# Editing a minibinder against the MPN domain of Rpic_2712

The binder covered a mixed surface of helix, strand and loop on the MPN domain of the UPF0758 protein Rpic_2712 from Ralstonia pickettii. All structures and changes in binding described here were predicted by computation, not measured.

Target sequence: TFESAQSVKDFLRLTLGHRPHEVFACFFLDVRHRLIAWEELFRGTLTEARVYPREIAKRALHHNAAAVILAHNHPTGNTEPSESDVILTRELCRALAMLDVIVLDHMIVGRNHVYGFLEHGKM

Starting binder, 83 residues: DKELEKKVKKIMTEAAKIMADEDADDEALYNMKDKIPDLAQEIQEGIGEDDEKLEKLYRKVMAFLFEFVKKVAEKIDKRKKKQ

This is the structural model for those sequences.
């Protein structure tokens, strides 16, 4: 078993919560939900429009992942998902499901708080 | 690789000392929080097909990183409650 939801939130808060730029990252997990890799997929002032499902799919296939946990920070500190965040998450779930890769959660990271899509019914 | 195992031992020993030191300042904690992920990435980049030893080492380092982060988070949360 990988980690508890709270342990994942603590990790993300400390690794992404103080970044001055938007960072999109993934945990890649095997069929037993053991960690294969943690990757920051892009960094900088890029918009959400530059998070392409095909790029995430390429990394998932590279690692032979069975599941992923998605994460990104909001440099402002606000953790409420935007409508774009919700749409992207649904698109990623659909795209990765076609490749037998399950999106387990999407975490939005602020300065002192982490918002989980799964626990808020947004998945 | 013996060089990588030496590096892991050194970094994990240093981090354990910081975790045990209740008076460790925030700079020491933050400096170490970057070293452990960098080490994990180095191990991951060396993993080839059927490299069970390096995969086990990677999972060990990541499990330790999660424990280290948990301690840092608890320390920060306690400071906020005492204010």
């Amino acid at each position: 078993t990988f980690e508890s939801a709270q342990s994942v939130k603590d990790f993300l808060r400390l690794t992404l919560g103080h970044r001055p730029h938007e960072v999109f990252a993934c945990f890649f997990l095997d069929v037993r939900h053991r960690l294969i890799a943690w990757e920051e997929l892009f960094r900088g002032t890029l918009t959400e429009a530059r998070v392409y499902p095909r790029e995430i799919a390429k990394r998932a296939l590279h690692h032979n992942a069975a599941a992923v946990i998605l994460a990104h920070n909001h440099p402002t500190g606000n953790t409420e998902p935007s409508e774009s965040d919700v749409i992207l998450t649904r698109e990623l779930c659909r795209a990765l499901a076609m490749l037998d890769v399950i999106v387990l959660d999407h975490m939005i990271v602020g300065r002192n708080h982490v918002y989980g899509f799964l626990e808020h019914g947004k998945m | 690789d013996k060089e990588l195992e030496k590096k892991v031992k050194k970094i994990m020993t240093e981090a354990a000392k910081i975790m045990a030191d209740e008076d460790a300042d925030d700079e020491a904690l933050y400096n170490m929080k970057d070293k452990i992920p960098d080490l994990a990435q180095e191990i991951q980049e060396g993993i080839g097909e059927d490299d069970e030893k390096l995969e086990k080492l990677y999972r060990k380092v990541m499990a330790f990183l999660f424990e280290f982060v948990k301690k840092v988070a608890e320390k920060i949360d306690k400071r906020k409650k005492k204010q």

Each design was made from the template, meaning the best binder so far, and compared with it. Edited positions always belong to the binder.

## 1. Y to F at position 58, K to I at position 80

Both positions lay in binder helix 3. Y58 rested against target L35, I36 and A37 and hydrogen-bonded to the W38 backbone, while K80 hydrogen-bonded to target N112. Carrying both edits, the binder was predicted to bind far worse than the template. It could not be placed reliably. Losing two hydrogen-bonding groups may have been responsible, but their effects were not separated.

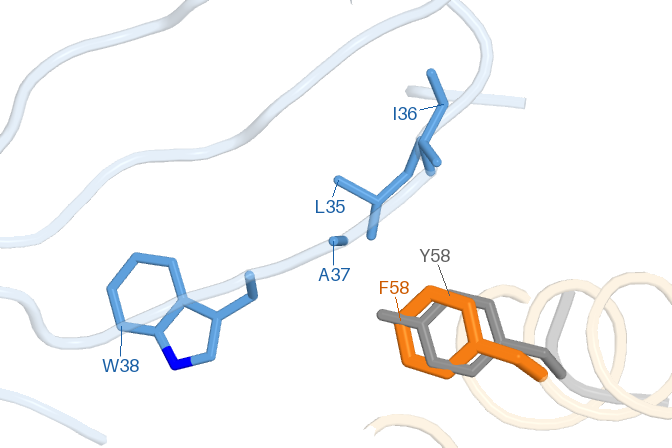
Y to F at position 58 beside target L35, I36, A37 and W38, with the old side chain gray, the new one orange and target residues blue. Only one of the repeated predictions is pictured each time, with dashes for its possible hydrogen bonds; the description keeps to bonds found in a majority of the models.

## 2. Y to R at position 58

The same tyrosine, lying along target L35 to W38, became arginine. In the prediction, this appeared to compromise binding severely. No dependable pose emerged. A flexible, charged chain was probably a poor substitute for a ring on this nonpolar patch.

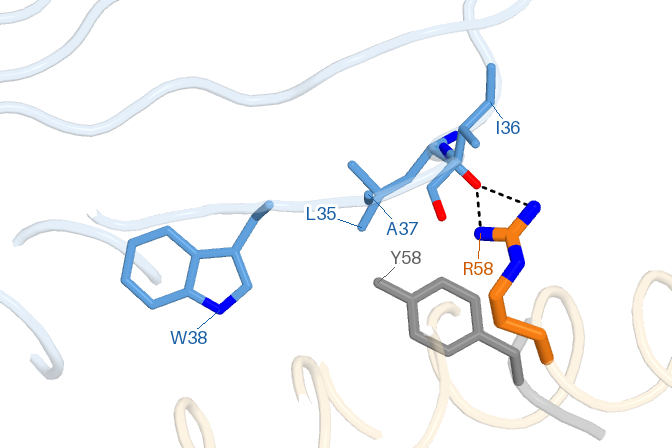
Y to R at position 58, with target L35, I36, A37 and W38.

## 3. K to Q at position 33, Q to I at position 44

In binder helix 2, K33 grazed target L14, and Q44 grazed target I36, A37 and H63. The pair was a heavy loser for predicted binding. Its placement was uncertain, and such light original contacts did not explain so large a loss.

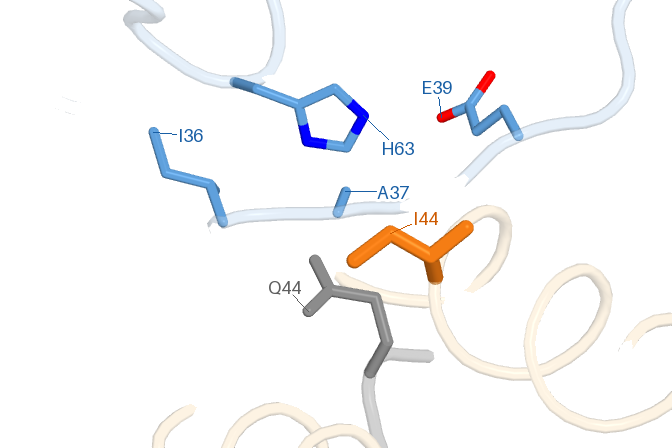
Q to I at position 44, with target I36, A37, E39 and H63.

## 4. F to H at position 66, D to S at position 77

In helix 3, F66 nestled among target F2, E3, S7, V8, F11 and F27, while D77 brushed target R13. Of the two binders, the template was predicted to be better by far. The variant had no reliable pose. Polar histidine in a largely hydrophobic pocket was a plausible cause, though neither edit was tested alone.

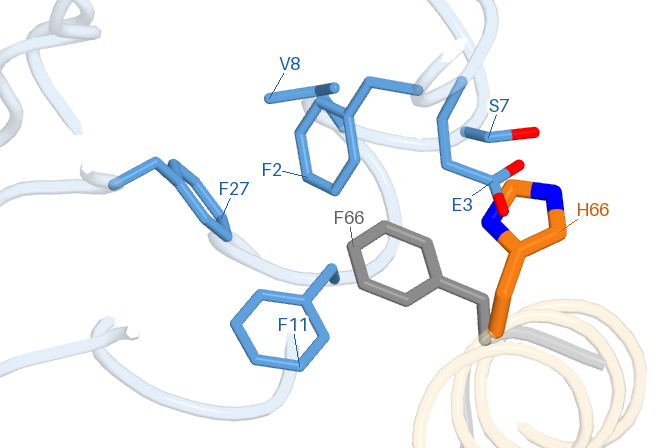
F to H at position 66, overlaid on the template's pose, with target F2, V8, F11 and F27.

## 5. V to Q at position 72

V72, in helix 3, leaned on target L14. With glutamine there, the binder was impaired in modelled binding relative to the template. Its contacts could not be assigned, but a polar amide probably suited the leucine less than valine had.

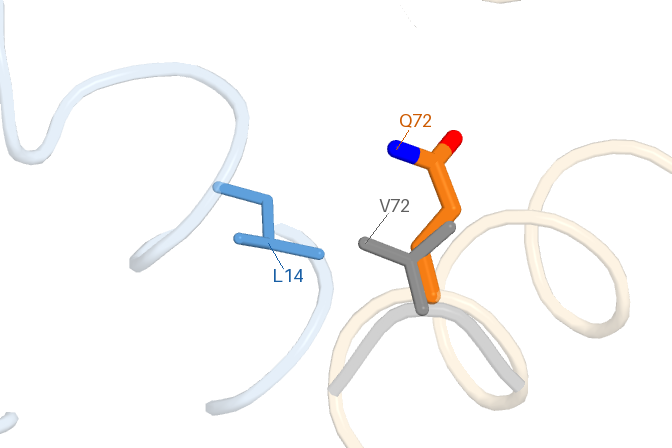
V to Q at position 72, with target L14.

## 6. A to K at position 73

A73, in helix 3, lightly touched target D10, R13 and L14. Lysine appeared to compromise predicted binding. No trustworthy pose resulted. The long, positive side chain may have crowded the interface or repelled target R13.

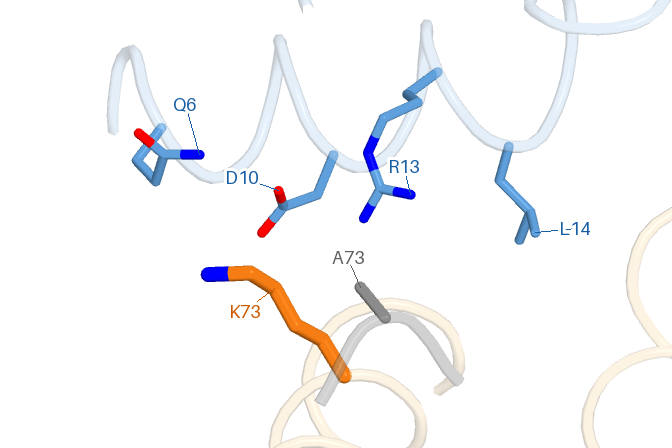
A to K at position 73, with target Q6, D10, R13 and L14.

## 7. I to E at position 76

I76, late in helix 3, only skimmed target L14. Glutamate was a winner for predicted binding, and this design became the template. E76 formed a salt bridge with target R13, so the gain likely came from trading a marginal hydrophobic contact for a charge pair.

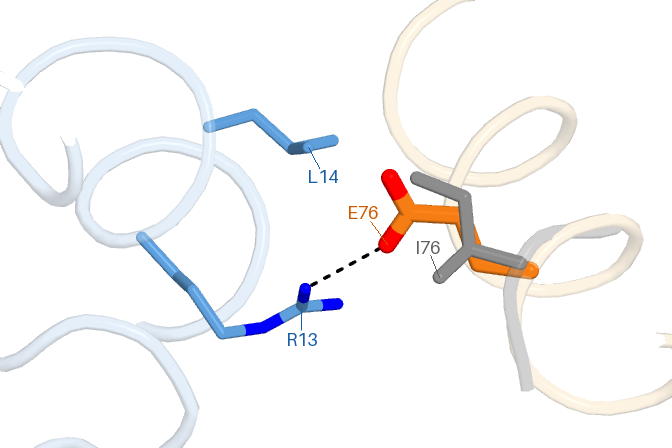
I to E at position 76, with target R13 and L14.

## 8. V to A at position 72

The valine against target L14 was shortened to alanine. Between template and variant, the better predicted binder was the template. A72 made no lasting target contact, and the bridge from E76 to target R13 disappeared. Together with design 5, this suggested that the position needed a nonpolar group large enough to reach the leucine.

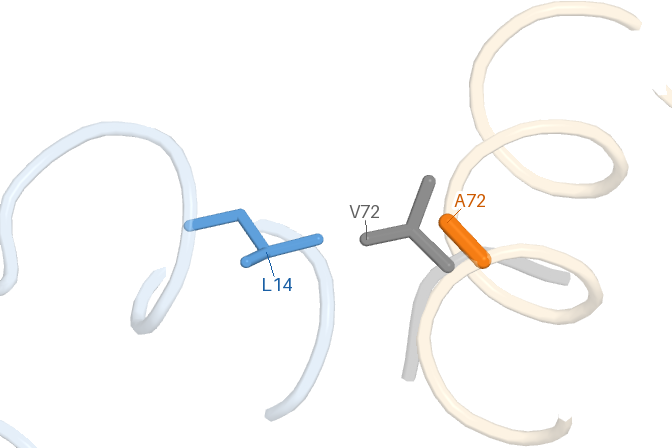
V to A at position 72, with target L14.

## 9. Y to F at position 58

This edit removed only the hydroxyl of Y58, which lay on target L35, I36 and A37 and bonded to the W38 backbone. Carrying phenylalanine, the binder was predicted to bind less well than the template. The ring kept its packing but lost the hydrogen bond. Although binder Q44 gained a bond to that backbone, the hydroxyl apparently mattered.

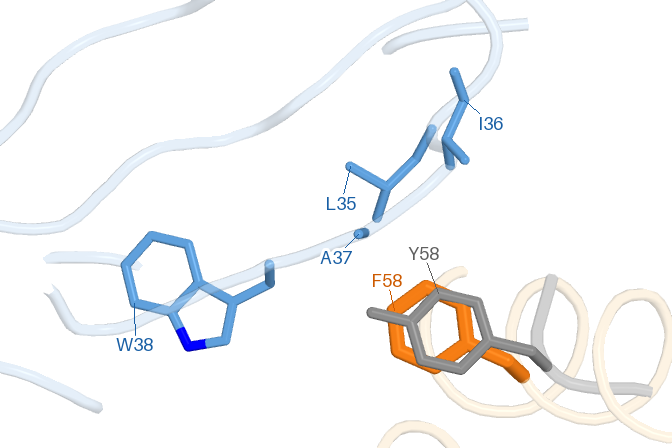
Y to F at position 58, with target L35, I36, A37 and W38.

## 10. F to L at position 66

F66 occupied the pocket that included target F2, F11 and F27. By the computation, leucine appeared to weaken binding greatly. The binder could not be positioned with confidence. Hydrophobicity alone seemed insufficient, and the pocket probably favored a large, flat, nonpolar ring.

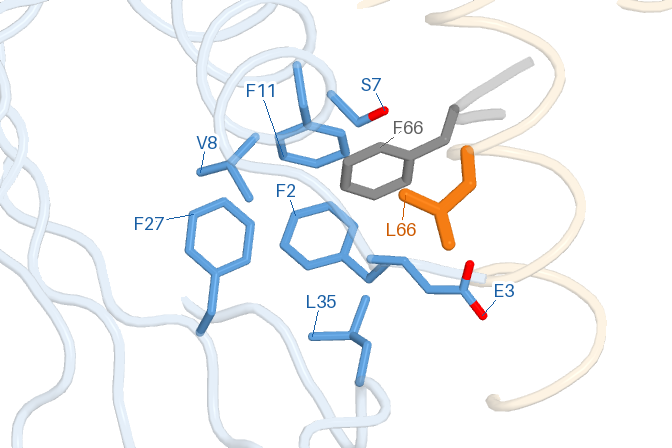
F to L at position 66, with target F2, V8, F11, F27 and L35.

## 11. P to N at position 37, Q to H at position 41

Neither P37 nor Q41, both in helix 2, touched the target consistently. The pair was a big winner for predicted binding and was carried forward. N37 just reached target W38, and H41 had no stable contact. Elsewhere, binder Q44 and V69 gained packing against target A37 and F11, respectively. Removing a proline may have let the helix settle better, but neither edit could be credited alone.

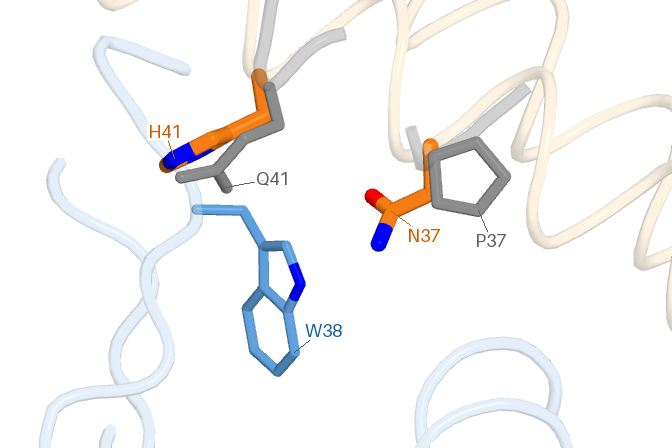
P to N at position 37 and Q to H at position 41, with target W38.

## 12. Q to F at position 44

Q44 now hydrogen-bonded to the backbone of target I36 and lay against A37. Of the template and the phenylalanine variant, the template was expected to bind far better. No convincing pose was found. The ring could not replace the amide's hydrogen bond and may have been too bulky.

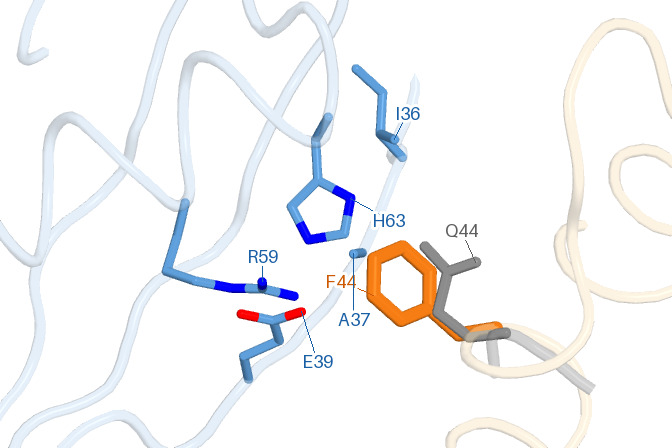
Q to F at position 44, overlaid on the template's pose, with target I36, A37, E39, R59 and H63.

## 13. L to S at position 65

L65, in helix 3, pressed against target F11. Carrying serine, the binder was improved in predicted binding and became the template. S65 hardly reached F11, but binder K33 now packed there and hydrogen-bonded to target T15, while binder D34 bonded to target H18. Binder Q44 and Y58 gave up some packing. The smaller residue may have made room for helix 2 to engage.

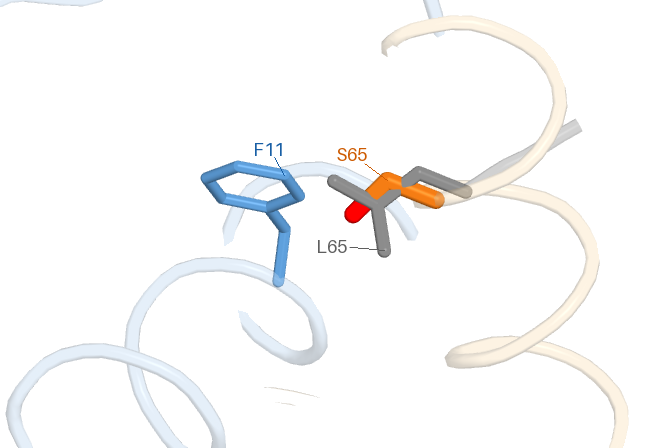
L to S at position 65, with target F11.

## 14. Y to D at position 58

Y58 still touched target A37 and bonded to the W38 backbone. Aspartate appeared to compromise modelled binding. D58 only grazed W38, and the pose shifted. Binder N37 lost hydrogen bonds it had acquired to target W38 and E40, while binder E55 paired with target R59 but approached the like-charged E39. Aspartate was probably too short and polar to stand in for tyrosine.

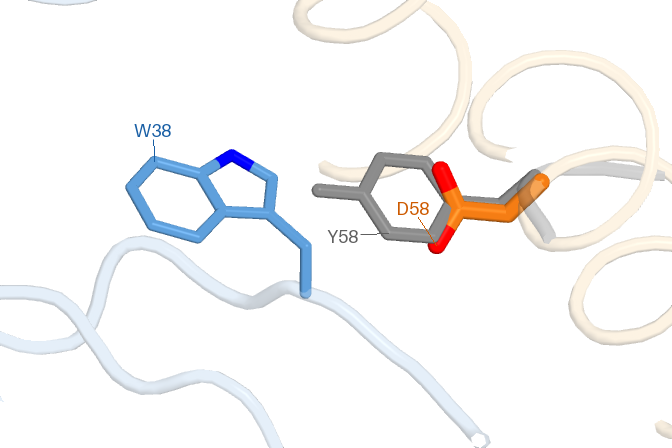
Y to D at position 58, with the template overlaid on the new pose beside target W38.

## 15. K to V at position 33, I to V at position 43

In helix 2, K33 lay against target F11 and L14 and bonded to T15, whereas I43 had no persistent target contact. The pair was a winner for computed binding and was kept. V33 retained the L14 contact. Binder N37 gained packing on target T15, and binder H41 met target W38 and hydrogen-bonded to E40, though binder Q44 lost a bond to the W38 backbone. Helix 2 may have seated better, with each edit's share unknown.

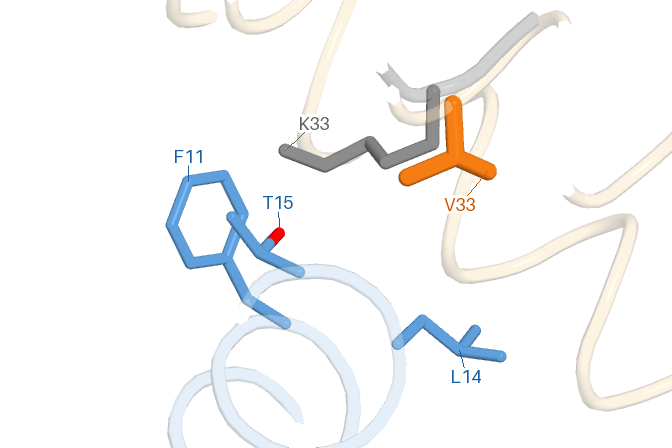
K to V at position 33, with target F11, L14 and T15.

## 16. N to R at position 37

N37 rested on target T15 and hydrogen-bonded to W38 and E40. Of the two binders, the prediction favored the template. R37 still touched T15 but sat near the like-charged target R19, and binder H41 lost its hold on W38 and E40. Repulsion and lost hydrogen bonds were the likely causes.

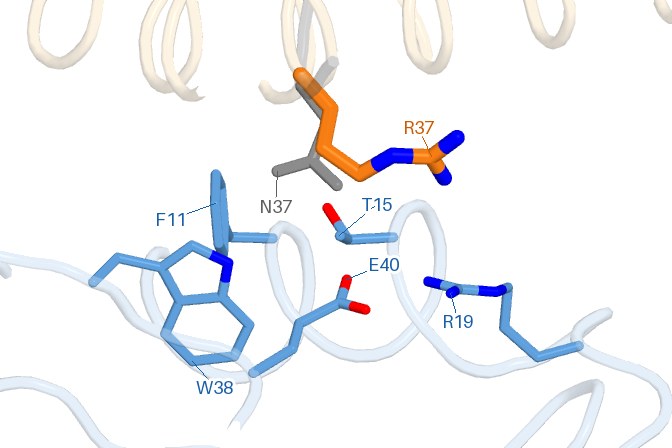
N to R at position 37, with target F11, T15, R19, W38 and E40.

## The resulting binder

Design 15 was the best overall, with a confidently modelled interface and far better predicted binding than the starting binder. It carried the new residues V33, N37, H41, V43, S65 and E76.

Final sequence: DKELEKKVKKIMTEAAKIMADEDADDEALYNMVDKINDLAHEVQEGIGEDDEKLEKLYRKVMAFSFEFVKKVAEKEDKRKKKQ

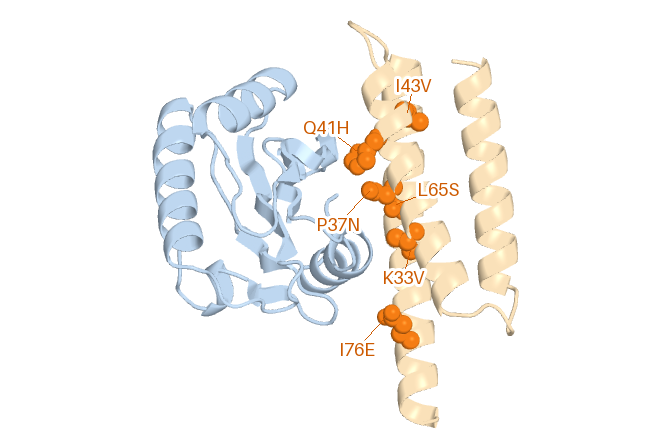
The final complex, with the target pale blue, the binder pale orange and side chains that differ from the start as orange spheres.

## What the predictions favored

On binder helix 3, the predictions favored phenylalanine at 66 for the target's aromatic pocket, tyrosine at 58 for packing plus a backbone hydrogen bond, valine at 72 against target L14, and glutamate at 76 opposite target R13. Binder M62 and V69 added nonpolar packing around target F11 but were never varied. At 65, small serine was preferred to leucine.

On helix 2, the favored arrangement put polar N37 and H41 against target W38 and E40, nonpolar V33 on target L14, and D34 within bonding reach of target H18. Glutamine was worth retaining at 44, despite its shifting contacts.

The changes to avoid were replacing either aromatic anchor, shrinking position 72 or making it polar, putting phenylalanine at 44, and placing long, positive side chains at 37 or 73, near the target's arginines.